# Fitting a minibinder to a Ruminococcus acetyltransferase

The surface covered by this binder was a stretch of strands, bordered by loops and helices, on a GCN5-related N-acetyltransferase from Ruminococcus. Along it, aromatic and aliphatic side chains lay among serines, threonines and charged residues. All structures and binding outcomes here were computed, and none was measured in an assay.

The target sequence was: MNSIRLVKANAEKAVLVHRLQREAFMPLYERYRDDETSPALETVSRITERISDSDFLVIYLGDTPMGGVRIRRFENDGEVVRNISPLFIIPQYWDKGIGSEVMKVLFDTYSDADKWTLSTIEEDERNCHFYEKLGFVRTGTSTVINERMTIIGYEKRC

The starting binder, 69 residues long, was: SKLQKEVKEYLKYLKYYLGVDEDDIKTEQDLYNASKKAQKFLKDNPDLDKESRKKLTKFVIFALRDQIT

In silico complex, binder last:
């Protein structure tokens, strides 16, 4: 029995989301030093804005908040694109299949999507494998951020 | 808008290389679309001059801010 719940944040949750996001991304920031792109460095003020302009969901296991996922909706020529920016789970809950369960819930919840998109760190091979197992494929775009990392795009057609 | 102010230094490069004017960047969707055009252009044009490559790359980095998963 999986009791994963995705609950849309309001402005009162911005501090919680900031804490979870910082905790989840700090290990990646320490490894990759991406001062300009790391979600670990995002401010409460910017998270408040993102809560107001998109679906920013808190991930709960029972009553325990353990991560978040932000879903944007774009339309191009009648095609609905759902974008994940970001998805995060705090390290205590890594490697337990929770990320996969969250993604499956998202695909069911946002069934209007013709395509899903996201960006991730190319050098993070385990994270890239995670998205590829879920049916994402590389778009072929890449952006070198620093000597440690390159950001690449993924998409999944529905 | 706040977004248009933040991208002001890139606008001449966006217009010249991508055909993207200030009026084409009003929303986060517009920014996302422009950043994808910029990424494709950078990939397709390895011989682009150094300053233009730097400016378009910084624009893409701005569009990717706090959004890696």
């Amino acid at each position: 029995m999986n009791s994963i719940r995705l609950v849309k944040a309001n402005a009162e949750k911005a501090v919680l989301v900031h804490r979870l996001q910082r905790e989840a991304f700090m290990p990646l920031y320490e490894r990759y030093r991406d001062d300009e792109t790391s979600p670990a460095l995002e401010t409460v003020s910017r998270i408040t804005e993102r809560i107001s302009d998109s679906d920013f969901l808190v991930i709960y296991l029972g009553d325990t908040p353990m991560g978040g996922v932000r879903i944007r909706r774009f339309e191009n020529d009648g095609e609905v694109v759902r974008n994940i920016s970001p998805l995060f789970i705090i390290p205590q809950y890594w490697d337990k299949g929770i990320g996969s369960e969250v993604m499956k819930v998202l695909f069911d919840t946002y069934s209007d999507a013709d395509k899903w998109t996201l960006s991730t760190i190319e050098e993070d091979e385990r994270n890239c494998h995670f998205y590829e197992k879920l049916g994402f494929v590389r778009t072929g775009t890449s952006t070198v951020i620093n000597e440690r990392m390159t950001i690449i795009g993924y998409e999944k057609r529905c | 808008s706040k977004l248009q102010k933040e991208v002001k230094e890139y606008l001449k490069y966006l217009k010249y290389y991508l055909g993207v004017d200030e009026d084409d960047i009003k929303t986060e969707q517009d920014l996302y679309n422009a950043s994808k055009k910029a990424q494709k252009f950078l990939k397709d044009n390895p011989d682009l001059d150094k300053e233009s490559r730097k400016k378009l790359t910084k624009f893409v980095i701005f569009a990717l801010r706090d959004q890696i998963t």

The binder met the target mainly through its second and third helices and its C-terminal tail. Each replacement was made in the working design, the best binder up to that point, and judged against it.

## The tail and the second helix

The first replacement was Q67F, in the tail, where glutamine hydrogen-bonded to target R72 and rested against S85. Predicted affinity decreased. The ring lay against target T37, S38, P39 and I151, and the binder shifted, losing hydrogen bonds from its second helix. The glutamine had probably helped to align the interface.

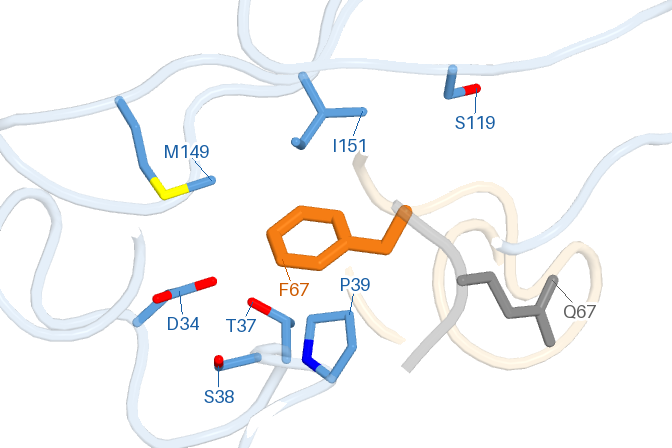
Q67F is shown near target T37, P39 and I151, with the old side chain in gray, the new one in orange and target residues in blue. Here and below, any dashes link polar atoms that lie close in one sampled model; the text goes by what most predictions agree on, which may be fewer bonds.

K43L changed a second-helix lysine that only grazed target G140. The design was predicted to bind about as well as before, and was not kept. Leucine also just brushed G140, so its hydrophobic surface apparently found little to cover.

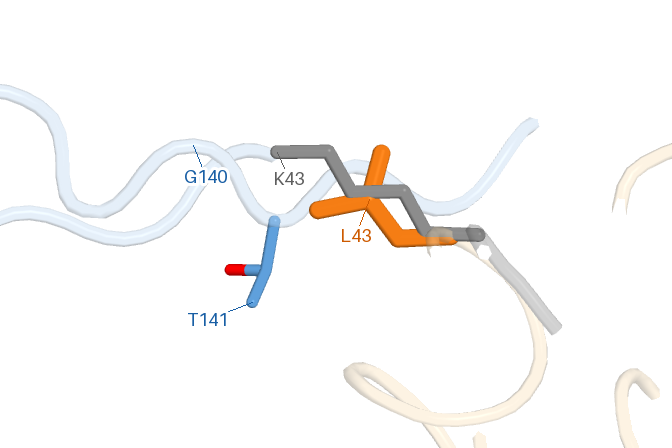
K43L is shown beside target G140 and T141.

K43I replaced the same lightly touching lysine with isoleucine. Predicted affinity was essentially unchanged, and the lysine stayed. Isoleucine did settle against target T141, but that contact seemed to be worth little.

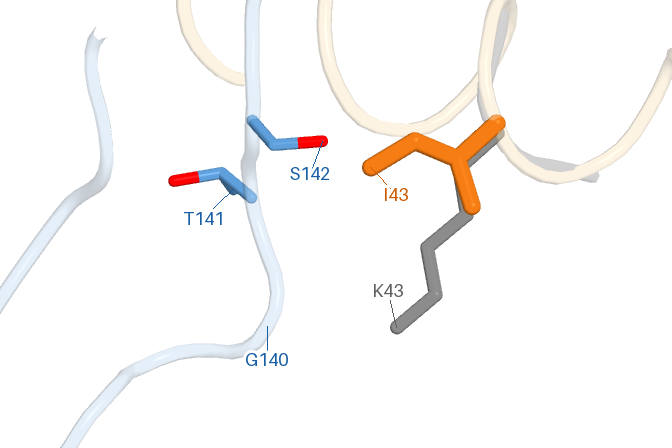
K43I appears with target G140, T141 and S142.

Earlier in that helix, K36V replaced a lysine that had no lasting contact with the target. Predicted affinity increased greatly, and this became the working design. Valine made no lasting contact either, although binder K43 now rested on target G140. The contacts did not explain so large a gain; an effect on the binder's own fold was one possibility.

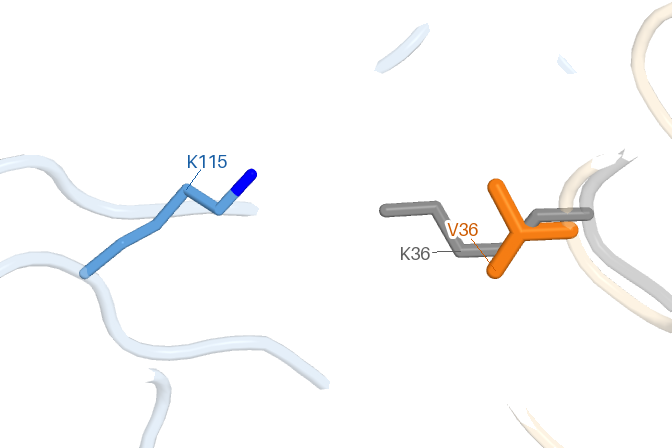
K36V is shown with target K115.

With V36 in place, Q67F was tried again, removing the glutamine that touched target R72 and S85. This design was predicted to bind far worse. The ring went to target T37, P39, I121 and I151, the binder moved, and hydrogen bonds to target T117 and N76 disappeared. Losing the polar link to R72 was again a likely cause.

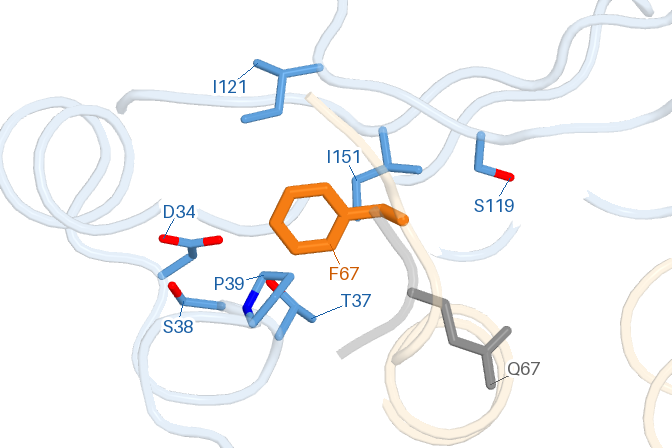
Q67F is drawn among target T37, P39, I121 and I151.

## The first helix

K2R replaced a lysine that formed a salt bridge with target E49. Predicted affinity decreased sharply. Arginine kept the bridge but also came near target R46, while binder R65 approached target R50. Repulsion between positive charges may have made this conservative replacement costly.

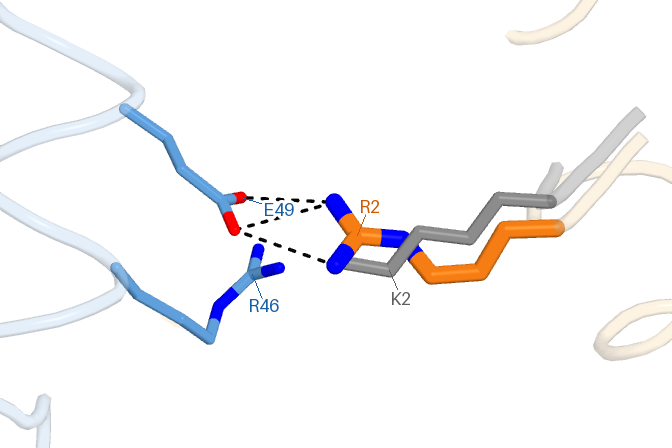
K2R is shown with target R46 and E49.

## The tail and the third helix

I68E put an acid in the tail, where isoleucine lay against target P39, I121 and I151. The result was a large decrease in predicted affinity. Glutamate kept those neighbours and hydrogen-bonded to target T37, but it sat close to target D34. One hydrogen bond probably could not repay placing a charge among hydrophobic groups and beside another acid.

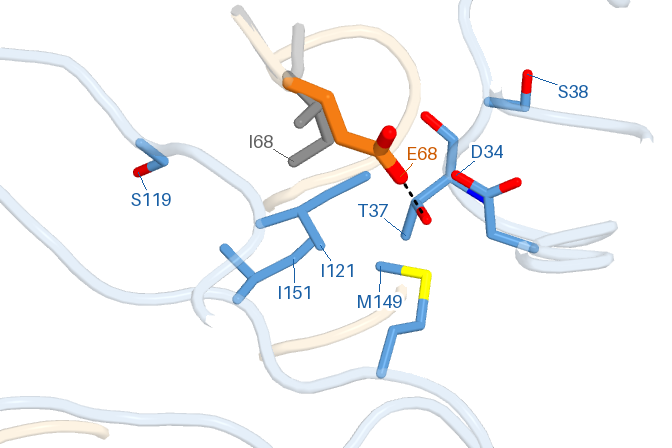
I68E appears among target D34, T37, I121 and I151.

In the third helix, I61N replaced an isoleucine that leaned on target E36 and I145. The design was predicted to bind much worse. Asparagine touched target T143 instead, and the binder shifted, giving up hydrogen bonds to target T117 and T141. The larger, nonpolar side chain had likely helped seat the helix.

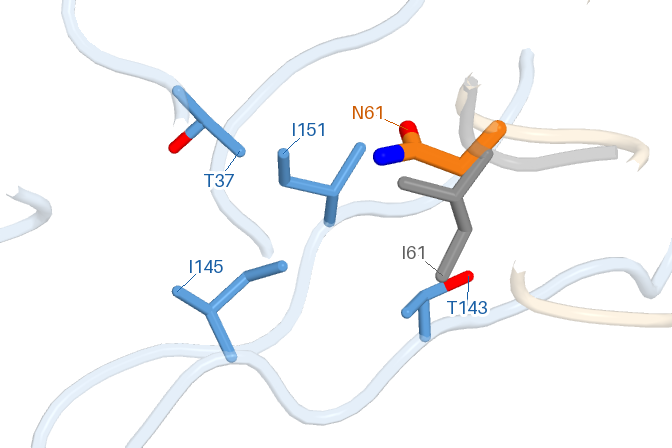
I61N is shown near target T143, I145 and I151, with the old binder laid onto the new pose.

I68L exchanged the tail isoleucine, which touched target P39, I121 and I151, for its isomer. Predicted affinity decreased, though less than with glutamate. Leucine kept all three partners and added target T37 and T120, but binder T69 lost its hydrogen bond to the backbone of target L87. That bond had also vanished with I68E, suggesting that isoleucine's shape helped position the next residue.

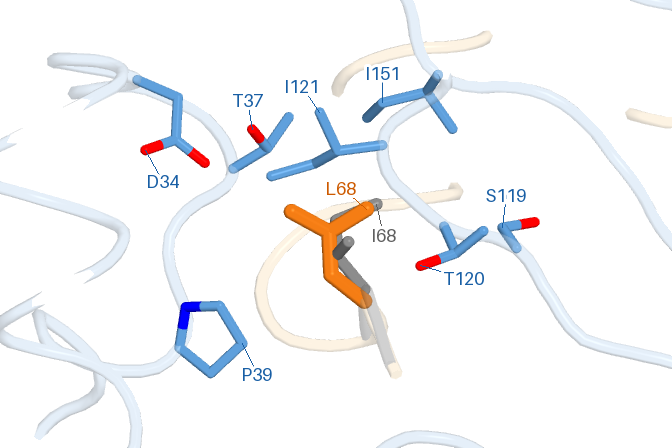
I68L is drawn with target T37, P39, T120, I121 and I151.

T69E changed the binder's terminal residue. Threonine nestled against target L87 and Y131 and hydrogen-bonded to the L87 backbone, while its own backbone bonded to target S119, T120 and N127. Predicted affinity fell steeply. The model could not place this design reliably, so its contacts remained uncertain. A longer, charged side chain plausibly did not fit where threonine had.

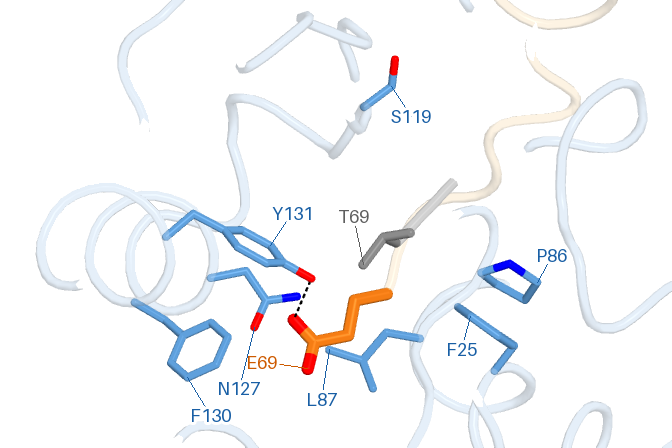
T69E is shown with target L87, S119, N127 and Y131.

At the start of the tail, R65L removed an arginine that lay against target R46, a residue of like charge. This binder was predicted to bind far worse. Leucine went to target S119, and the binder moved, losing contacts with target T117, N76 and G140. Any relief from repulsion seemed to be outweighed by that rearrangement.

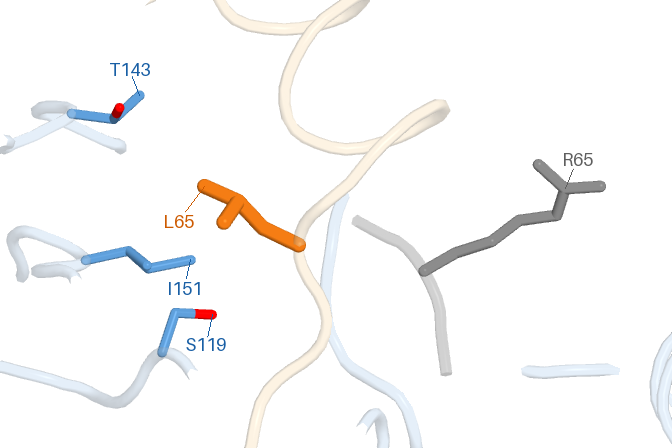
R65L appears near target S119, T143 and I151, with the old binder superimposed on the new pose.

## Along the target's strands

N33F replaced a second-helix asparagine that hydrogen-bonded to target N76. Predicted affinity increased, and F33 joined V36 in the working design. The ring lay against target F74 and N76. Since binder Q29 and Y32 already touched F74, it probably extended an existing patch, burying enough surface to outweigh the lost hydrogen bond.

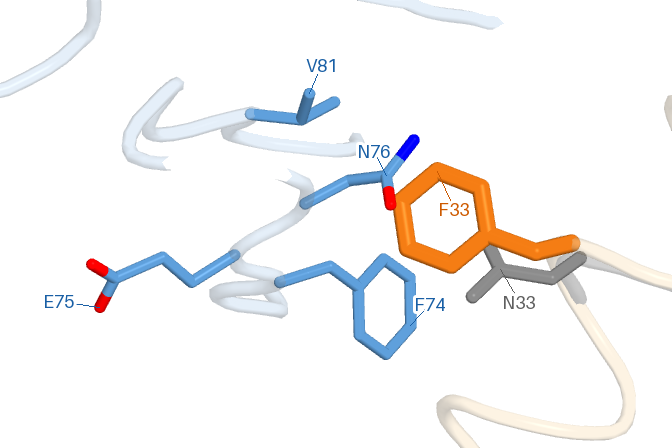
N33F is shown beside target F74, E75, N76 and V81.

Further along the helix, Q39Y replaced a glutamine that both touched and hydrogen-bonded to target T141. A large decrease in predicted affinity followed. Tyrosine stayed against T141 and bonded to the backbone of target S142, but binder Y32 lost its bond to target T117, and binder F33 left target F74. Making room for the ring may have disturbed the rest of the helix.

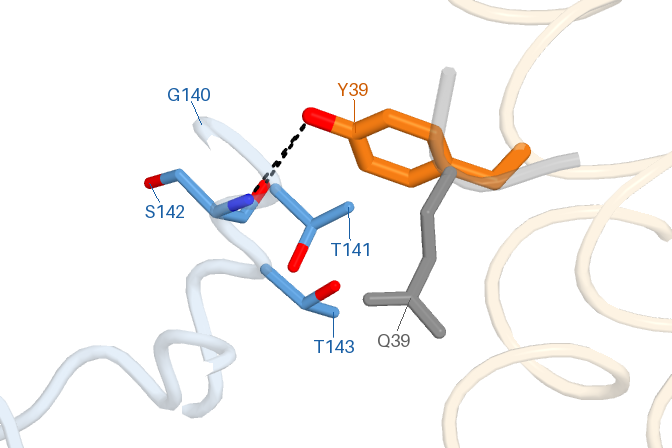
Q39Y is drawn with target G140, T141, S142 and T143.

Q67F was then made in the design carrying V36 and F33, where the glutamine still met target R72 and S85. It was predicted to bind much worse. This time the ring rested on target R72 and N83, and binder D66 lost its backbone hydrogen bond to target T37. In all three backgrounds phenylalanine gave up the hydrogen bond to R72, which was the likely common cost.

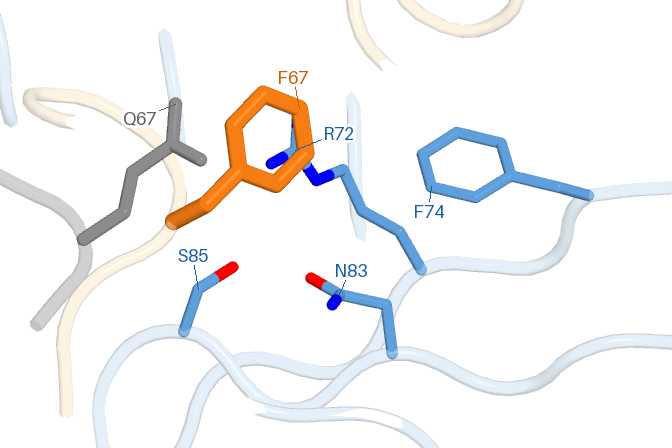
Q67F appears with target R72, F74, N83 and S85.

E28S replaced the second-helix glutamate that formed a salt bridge with target R72. Predicted affinity decreased greatly. Serine still hydrogen-bonded to the arginine, while binder Q39 switched its hydrogen bond from target T141 to T143. A short, neutral side chain was apparently a poor substitute for glutamate's reach and charge.

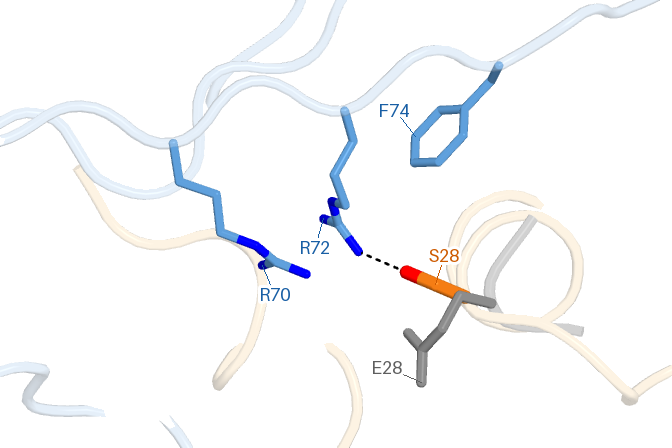
E28S is shown with target R70, R72 and F74.

## Beside the target's loops

K40R changed a second-helix lysine that made only glancing contact with target T141. Predicted affinity held about level, and the working design stayed as it was. Arginine likewise only skimmed T141, probably too peripheral a contact to matter.

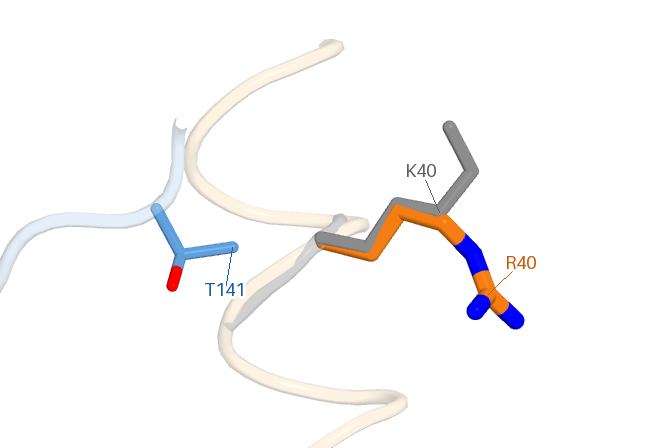
K40R is drawn beside target T141.

In the third helix, K58R replaced a lysine with no persistent target partner. The design was predicted to bind about equally well and was not carried forward. Arginine gained a salt bridge with target E36, but such pairs often add little when water competes for both charges, as it may have here.

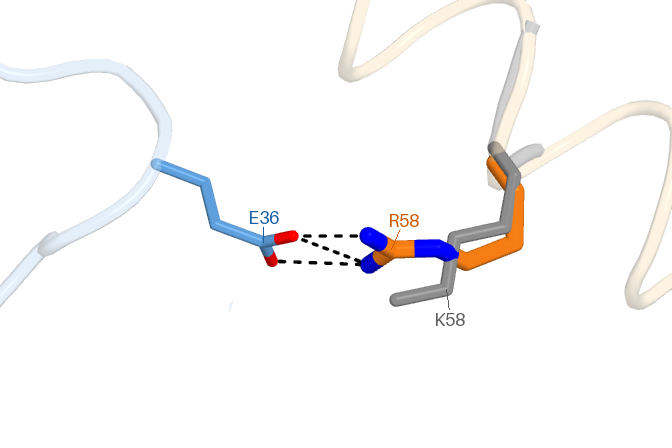
K58R is shown with target E36.

## The interface as a whole

The best design carried K36V and N33F. It was predicted to bind far better than the starting binder, and its interface was modelled with confidence.

Its sequence was: SKLQKEVKEYLKYLKYYLGVDEDDIKTEQDLYFASVKAQKFLKDNPDLDKESRKKLTKFVIFALRDQIT

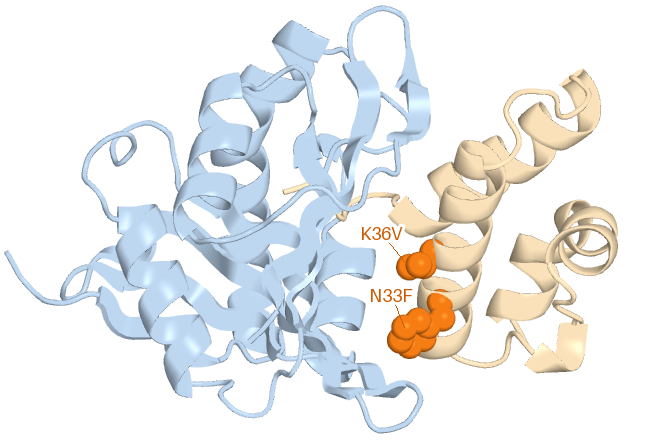
The whole final complex is shown with the target in pale blue, the binder in pale orange and the side chains that differ from the start as orange spheres.

In the binder's tail, the predictions favored a close fit: a small threonine at 69, bonded to the target's backbone; isoleucine at 68, near target I151; and glutamine at 67, hydrogen-bonded to target R72. Arginine was preferred to leucine at 65, despite its positive neighbour.

On the helices, they favored glutamate at 28 to pair with target R72, an aromatic ring at 33 against target F74, glutamine at 39 beside target T141, and hydrophobic isoleucine at 61 against target I145. Valine at 36 was strongly favored without any steady target contact, whereas the replacements at 40, 43 and 58 made little difference.

The predictions argued against acids at binder positions 68 and 69, bulky rings at 39 and 67, short polar residues at 28 and 61, and arginine at 2, near target R46. They favored adding a contact where, as with F33, the existing hydrogen bonds of the tail and the salt bridge to target R72 could stay in place.